Target, a lysine methyltransferase from Chitinophagaceae (possibly one domain of it): MTKPLYIKQCKGKGRGVFCKQVIIKEELIESAPLIIIPAAQKAWVMESKLTDYFFNYCETEDALALALGFGSLYNHAEHSNADYRIDYDNRQIDFFALEDIPTGREICINYGGAYGKDYRNWFEDRNIPYQK
Starting binder, a 120-residue nanobody: QVKLQQSGGGLVQPGGSLRLSCAASESLSRFKRVGWYRQAPGNQRELVATITPLGTTNYADSVKGRFTISRDNAKNTVYLQMNNLEPGDTAVYYCNLERRLGPGLSRNYWGQGTQVTVSS

The two are predicted to dock like this:
């Protein structure tokens, strides 16, 4: 089932992903098919505009993925209302709600995960070395 | 966890040359961009040079033609060859590796810093 997602221009941050109806905590928001970019092609992707949109794909393989549908368009937020997981068997990425998301509220992901969601952007924005 | 080890640097007379090295604990192919920054006392850290996985380089105007960035993927090491050094090049030099974590998020890794001093 596909939620009625739409794109809206957000002041100062480009486009964001929204929903025309409420999304309940833990509901599936979207299952986005992936285009898998093998490691041998990473350098070209990283040097292109696509560098702003790809996911890292597989912890043991240096591949990248581009999510179709709305999958590569969700903005990052340190306090996110949604999360994702990669379904390697079906080559898709599933987005799901961490909390109830009211109609018209932007859907945001914390792409840093557990490793640094509290501090990583803060250090990078200020160009301060980060080791821990 | 990515670890960076810098080497090289030191004291040199104007017109001299130095080569800086930065070895990474991971494959350089995992980083969108690697490079060198420098910071003189009382100044903000400034870009010196970067290189991408395709080998595309970018240099600050003040070092163009004198400095050369390169990478050795087999040794996971990035280099900065500095020729015709001037007193204005005196600074602590830091290597930097940028890794993309996902759409809209990157993490930067920094070396410990290497002092370069150019004095007559």
């Amino acid at each position: 089932m596909t939620k009625p997602l739409y794109i809206k221009q957000c002041k100062g941050k480009g486009r964001g992903v929204f929903c025309k109806q409420v999304i309940i905590k833990e509901e599936l928001i979207e299952s986005a098919p992936l285009i898998i970019i093998p490691a041998a092609q990473k350098a070209w992707v990283m040097e292109s505009k696509l560098t702003d949109y790809f996911f890292n794909y597989c912890e043991t393989e240096d591949a990248l993925a581009l999510a179709l549908g709305f999958g590569s368009l969700y903005n990052h937020a340190e306090h996110s209302n949604a999360d994702y997981r990669i379904d390697y068997d079906n080559r898709q990425i599933d987005f799901f709600a961490l909390e109830d998301i009211p109609t018209g509220r932007e859907i945001c992901i914390n792409y840093g995960g557990a490793y640094g969601k509290d501090y990583r952007n803060w250090f990078e924005d200020r160009n301060i070395p980060y080791q821990k | 966890q990515v670890k960076l080890q810098q080497s090289g640097g030191g004291l040199v007379q104007p017109g001299g040359s130095l080569r800086l090295s930065c070895a990474a604990s991971e494959s350089l192919s995992r980083f969108k961009r690697v490079g060198w920054y420098r910071q003189a006392p009382g100044n903000q850290r400034e870009l010196v040079a970067t290189i991408t996985p395709l080998g595309t380089t970018n240099y600050a105007d003040s070092v163009k033609g004198r400095f050369t960035i390169s990478r050795d993927n087999a040794k996971n090491t990035v280099y900065l060859q500095m020729n015709n050094l001037e007193p204005g090049d005196t600074a602590v030099y830091y290597c930097n590796l940028e890794r993309r974590l996902g759409p809209g998020l990157s993490r930067n890794y920094w070396g410990q810093g290497t002092q370069v001093t150019v004095s007559s």

Residues are numbered sequentially along each chain as shown. The target is an enzyme of the family that transfers methyl groups to lysine side chains. The site combines helical residues (K42, A43, W44, M46, E47, T51, D52, Y53) with loop residues (F54, F55, N56, S72, Y74, H76, Y111, G112). It is therefore a largely greasy, aromatic surface with acidic spots at E47 and D52, and another acid, D62, nearby.

In the starting model, the binder's CDR2 sits over A43, W44 and E47 of the target, while its CDR3 reaches D52, the aromatic residues and H76. Its CDR1 faces D62.

Structures and outcomes alike are computed, not measured: each binding effect is a prediction, obtained by modelling the complex and scoring the modelled interface. Whether any of these designs really binds is unknown. Each mutant is compared with the baseline, the best design so far; a replacement is kept only if it is predicted to improve on that baseline.

Q: Might the G102→T mutant be expected to bind the target more poorly?
A: Yes, much poorer binding is predicted, so G102 stays. This binder residue lies in CDR3, where it makes only slight contact with the target's F54 and Y111. With T102 the model finds no reliable placement, so no new contacts can be read. One inference is that this tight spot has little tolerance for a side chain.

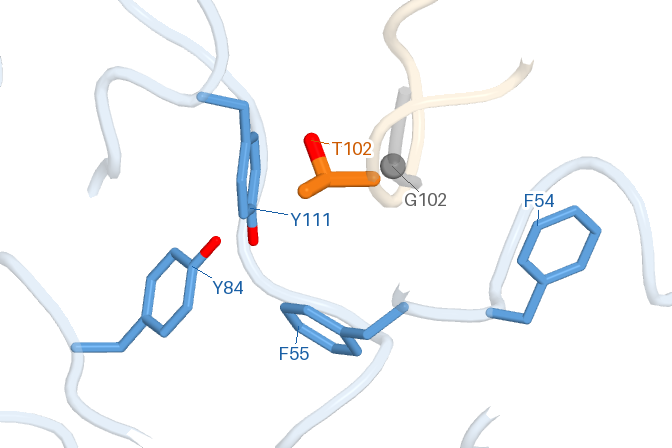
G102→T in close-up, with the old residue in gray, the new one in orange and the target's F54, F55, Y84 and Y111 in blue. Only one of the repeated predictions is pictured each time, with dashes for its possible hydrogen bonds; the text counts only contacts that most of the models share.

Q: With respect to the target, does the P103→V mutant bind more tightly than the baseline?
A: No; binding is predicted to be weaker, and P103 is retained. In CDR3, the binder's P103 nestles among the target's Y53, F54, F55 and Y111. V103 is also greasy, yet its pose is too uncertain to show what replaces those contacts. Perhaps proline's rigid ring suits this aromatic pocket better than a flexible side chain does.

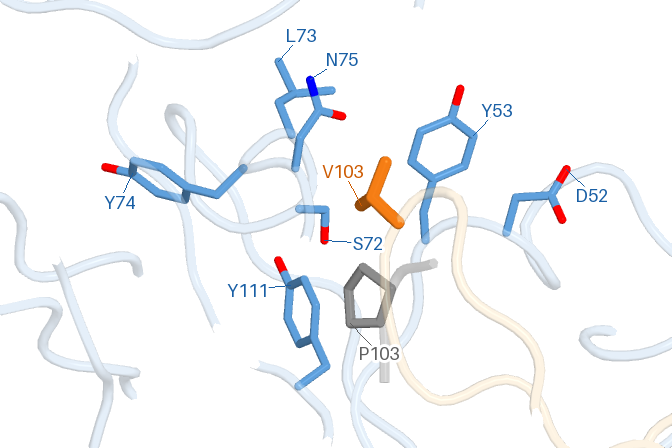
P103→V in close-up, with the target's D52, Y53, S72, L73, Y74, N75 and Y111.

Q: What consequence does G102→N have for the predicted binding of the binder to the target?
A: Binding becomes weaker in the prediction, and the baseline is unchanged. Glycine at this CDR3 position only grazes the target's F54 and Y111. N102 brings a polar side chain, and the modelled interface is no longer dependable. The likely problem is added bulk, with polarity that the aromatic neighbours do little to reward.

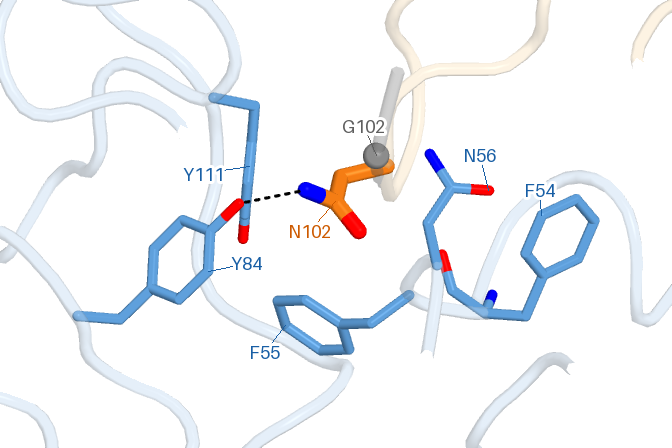
G102→N in close-up, beside the target's F54, F55, N56, Y84 and Y111.

Q: Is L54→T likely to be harmful to binding?
A: Yes, the prediction is strongly unfavorable, so L54 remains. This CDR2 leucine lies against A43, W44 and E47 of the target. T54 is smaller and more polar, and the model cannot place the mutant with confidence. A plausible reason is lost greasy contact with A43 and W44.

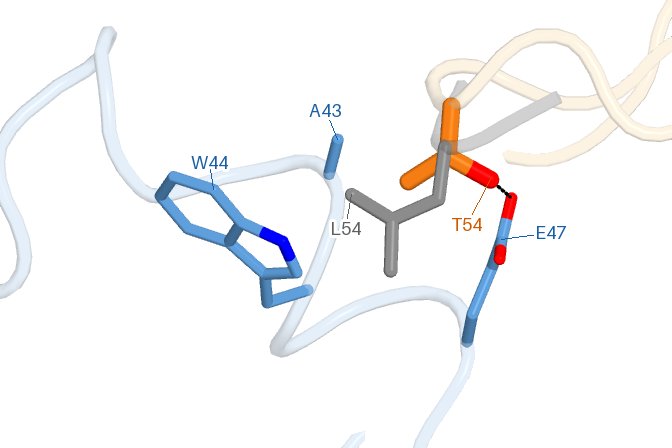
L54→T in close-up, facing the target's A43, W44 and E47.

Q: Might the R100→Y mutant be expected to bind the target more poorly?
A: Yes, poorer binding is predicted, and R100 stays in the baseline. This CDR3 arginine does several jobs: its side chain forms a salt bridge with the target's D52, hydrogen-bonds to the backbone of T51 and D52, and rests against F54. Its own backbone also hydrogen-bonds to N56. Y100 yields no trustworthy pose. Tyrosine is aromatic but lacks the positive charge that pairs with D52, which probably matters here.

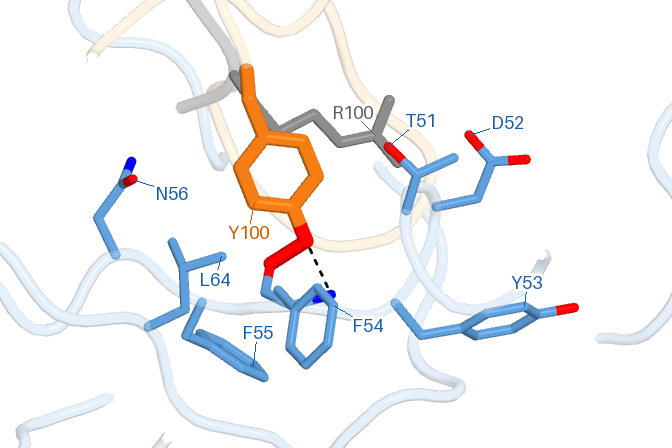
R100→Y in close-up, with the target's T51, D52, Y53, F54, F55, N56 and L64.

Q: With respect to the target, does the R30→Y mutant bind more tightly than the baseline?
A: No; binding is predicted to be far weaker, and the replacement is dropped. In CDR1, R30 packs against the target's D62 and forms a salt bridge with it. The mutant's modelled pose is unreliable, so the fate of that contact is unclear. Tyrosine cannot supply the positive charge, a likely part of the loss.

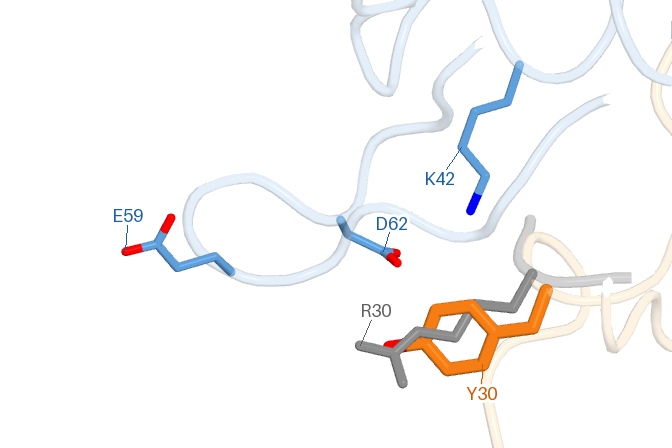
R30→Y in close-up, with the target's K42, E59 and D62.

Q: What consequence does P53→L have for the predicted binding of the binder to the target?
A: Essentially none; binding is predicted to be about the same, and P53 is kept. In CDR2, P53 touches the target's A43, whereas L53 spreads over K42, A43 and M46. Elsewhere, the binder's S29 gains a hydrogen bond to D62 and another from its backbone to K42, while R30 no longer packs on D62. The larger greasy contact may simply be offset by changes like that one.

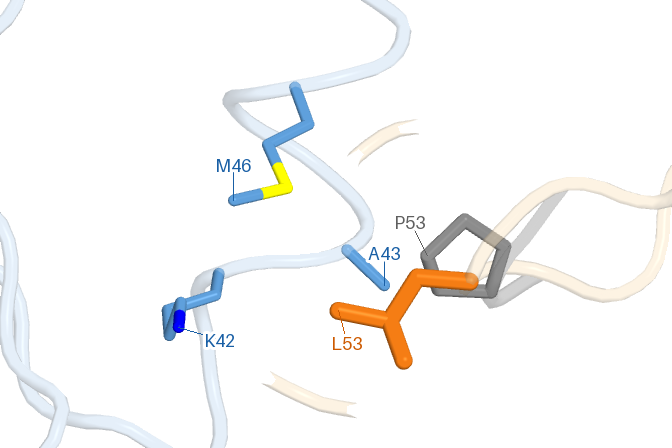
P53→L in close-up, with the target's K42, A43 and M46.

Q: Is R107→D likely to be harmful to binding?
A: Yes, it is predicted to be severely harmful, so R107 stays. This CDR3 arginine sits near the target's R120, a pairing of like charges. An acidic residue might be expected to ease that repulsion, yet D107 leaves the model without a convincing pose. The listed contacts do not explain the result.

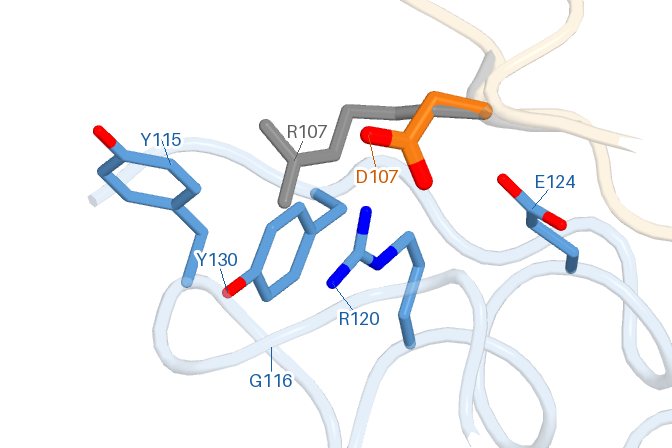
R107→D laid onto the earlier design's pose, with the target's Y115, G116, R120, E124 and Y130.

Q: Might the G104→N mutant be expected to bind the target more poorly?
A: No; binding is predicted to be similar, and without a gain the baseline keeps G104. This CDR3 glycine lightly touches the target's D52 and H76. In the mutant, the pose shifts and the backbone of N104 hydrogen-bonds to the backbone of D52. Meanwhile the binder's R30 loses its packing on D62. The gain and the loss may roughly cancel.

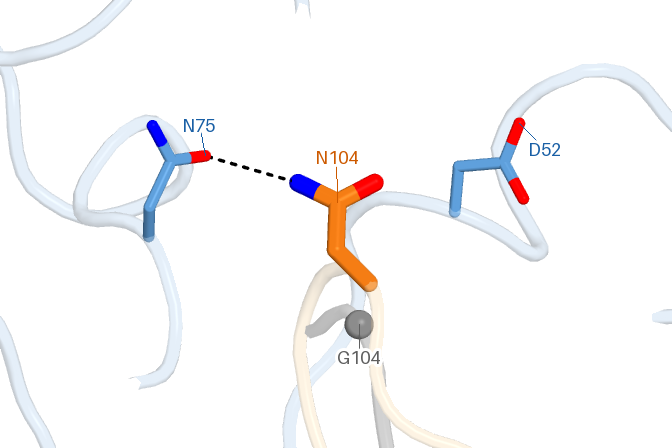
G104→N in close-up, with the target's D52 and N75.

Q: With respect to the target, does the S29→H mutant bind more tightly than the baseline?
A: No; weaker binding is predicted, and S29 remains. This small CDR1 residue makes only marginal contact with the target's K42 and M46. H29 is much bulkier, and its interface cannot be modelled confidently. Crowding at the edge of the site is a possible cause, though the contacts do not prove it.

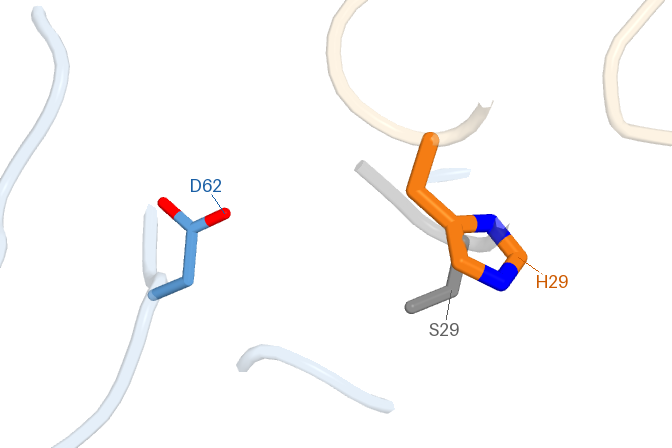
S29→H in close-up, with the target's D62.

Q: What consequence does G102→F have for the predicted binding of the binder to the target?
A: Binding becomes much weaker in the prediction, so the glycine is retained. The target's F54 and Y111 are close by, and an aromatic partner might look attractive. Even so, F102 gives no dependable pose. Its size probably outweighs any aromatic match, in line with the trouble predicted for T and N here.

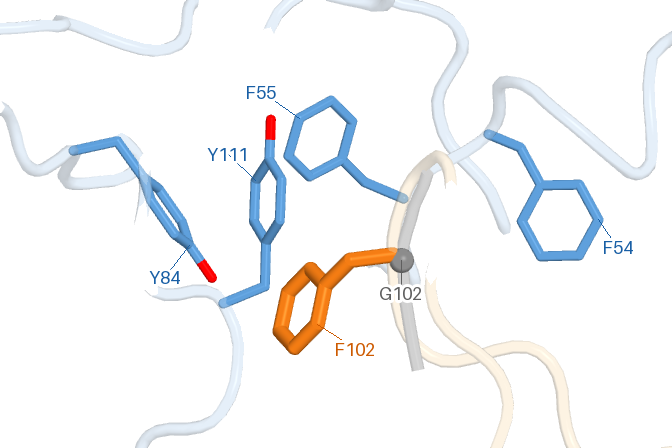
G102→F in close-up, with the target's F54, F55, Y84 and Y111.

Q: Is L105→S likely to be harmful to binding?
A: Yes, markedly so in the prediction, and L105 is kept. In CDR3, this leucine packs against the target's H76 and Y111. S105 is short and polar, and the mutant's placement is left unsettled. Losing greasy surface beside those two rings is the likeliest explanation.

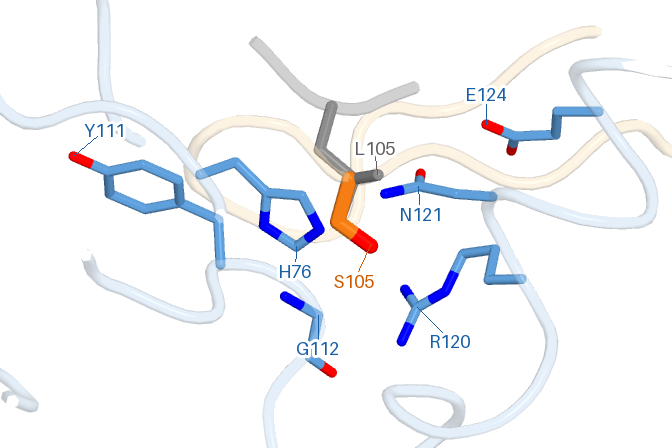
L105→S laid onto the earlier design's pose, with the target's H76, Y111, G112, R120, N121 and E124.

Q: Might the P103→L mutant be expected to bind the target more poorly?
A: Yes, poorer binding is predicted, and P103 stays. The baseline proline contacts the target's Y53, F54, F55 and Y111. L103 is greasy and larger, but the model offers no firm pose for it. As with V103, greasiness alone seems insufficient, which fits the idea that proline's rigidity helps.

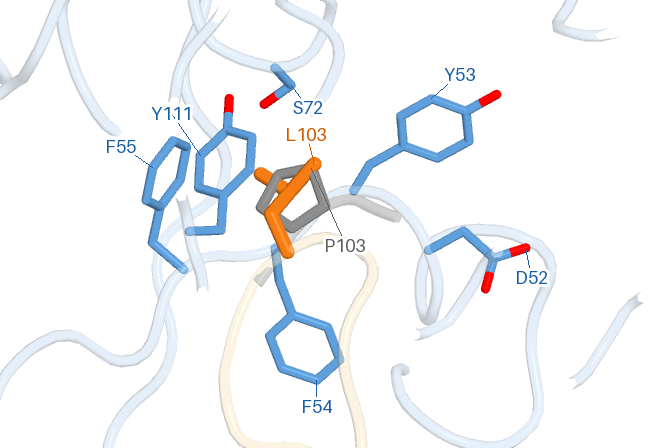
P103→L in close-up, with the target's D52, Y53, F54, F55, S72 and Y111.

Q: With respect to the target, does the P103→E mutant bind more tightly than the baseline?
A: No; binding is predicted to be far weaker, and the proline is retained. Here a charged side chain takes the place of one surrounded by the target's Y53, F54, F55 and Y111. No credible pose emerges for E103. A negative charge is probably a poor match for this greasy pocket, on top of the loss of proline.

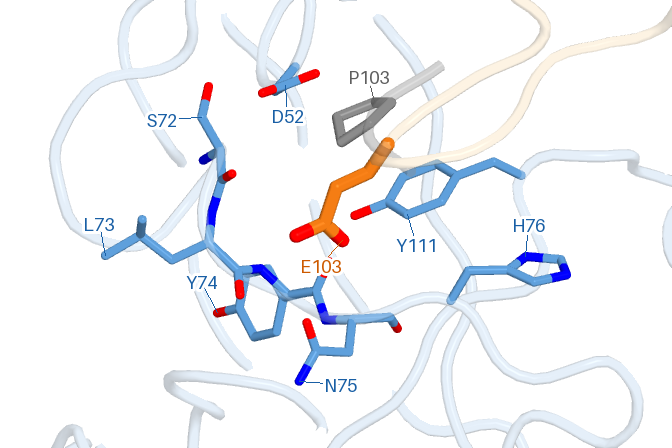
P103→E laid onto the earlier design's pose, with the target's D52, S72, L73, Y74, N75, H76 and Y111.

Q: What consequence does T52→Q have for the predicted binding of the binder to the target?
A: Binding becomes stronger in the prediction, so Q52 joins the baseline. In CDR2, T52 packs on the target's E47 and hydrogen-bonds to it; Q52 keeps the packing but not the hydrogen bond. The pose shifts, however. The backbone of the binder's L54 now hydrogen-bonds to E47, P53 reaches M46 and S29 hydrogen-bonds to D62, though R30 stops packing there. The benefit may come from this resettling rather than from Q52's own contact.

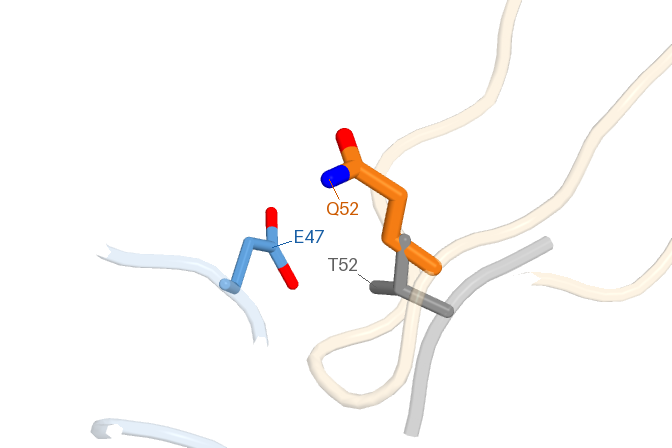
T52→Q in close-up, with the target's E47.

Q: Is K32→I likely to be harmful to binding?
A: No, it is predicted to be beneficial, and I32 joins Q52 in the baseline. In CDR1, K32 packs on the target's M46; I32 keeps that contact and adds F54. An uncharged, greasy side chain plausibly suits these two neighbours better than lysine does.

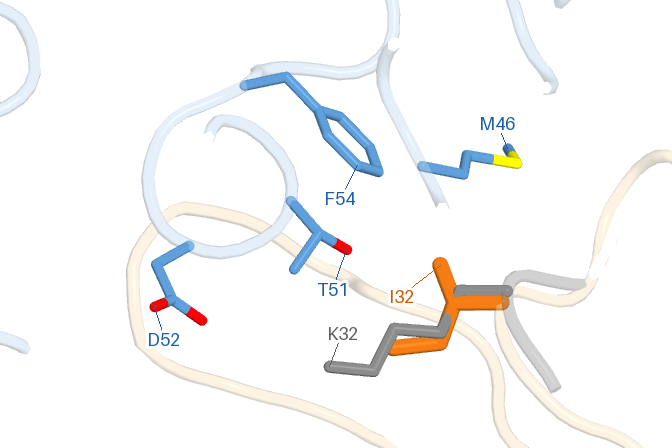
K32→I in close-up, with the target's M46, T51, D52 and F54.

The best design overall carries T52→Q and K32→I, and is predicted to bind far better than the start, with moderate confidence in its modelled interface: QVKLQQSGGGLVQPGGSLRLSCAASESLSRFIRVGWYRQAPGNQRELVATIQPLGTTNYADSVKGRFTISRDNAKNTVYLQMNNLEPGDTAVYYCNLERRLGPGLSRNYWGQGTQVTVSS

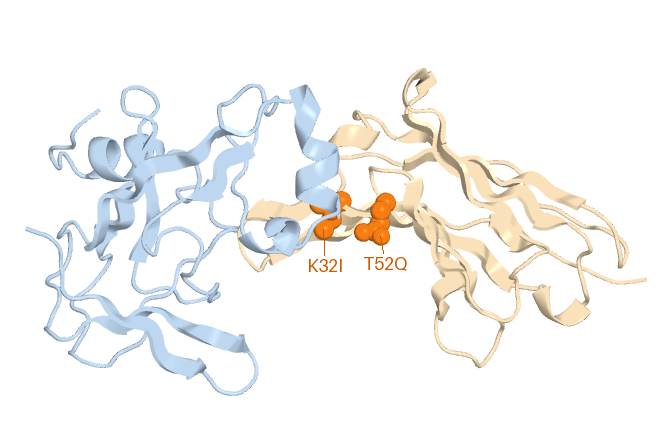
The whole final complex, with the target in pale blue, the binder in pale orange and the side chains that differ from the start as orange spheres.

What does this target want from a binder? The predictions favor greasy side chains where the surface is greasy: leucine at 54 against A43 and W44, leucine at 105 against H76 and Y111, and isoleucine at 32 against M46 and F54. At 103 they favor proline itself among the aromatic residues, since valine, leucine and glutamate all fare worse. At 100 they favor arginine, whose charge answers D52. At 52, glutamine is preferred to threonine, though perhaps through a shifted pose.

Glycine is the safest choice at 102, where polar and aromatic replacements alike are predicted to hurt. Positions 53 and 104 look more tolerant of the single changes tried. Bulk at 29 is best avoided, and so is an acid at 107, for reasons still unclear. R30 deserves caution: replacing it with tyrosine is predicted to be costly, yet the final model shows no R30 contact with D62, so its role remains uncertain.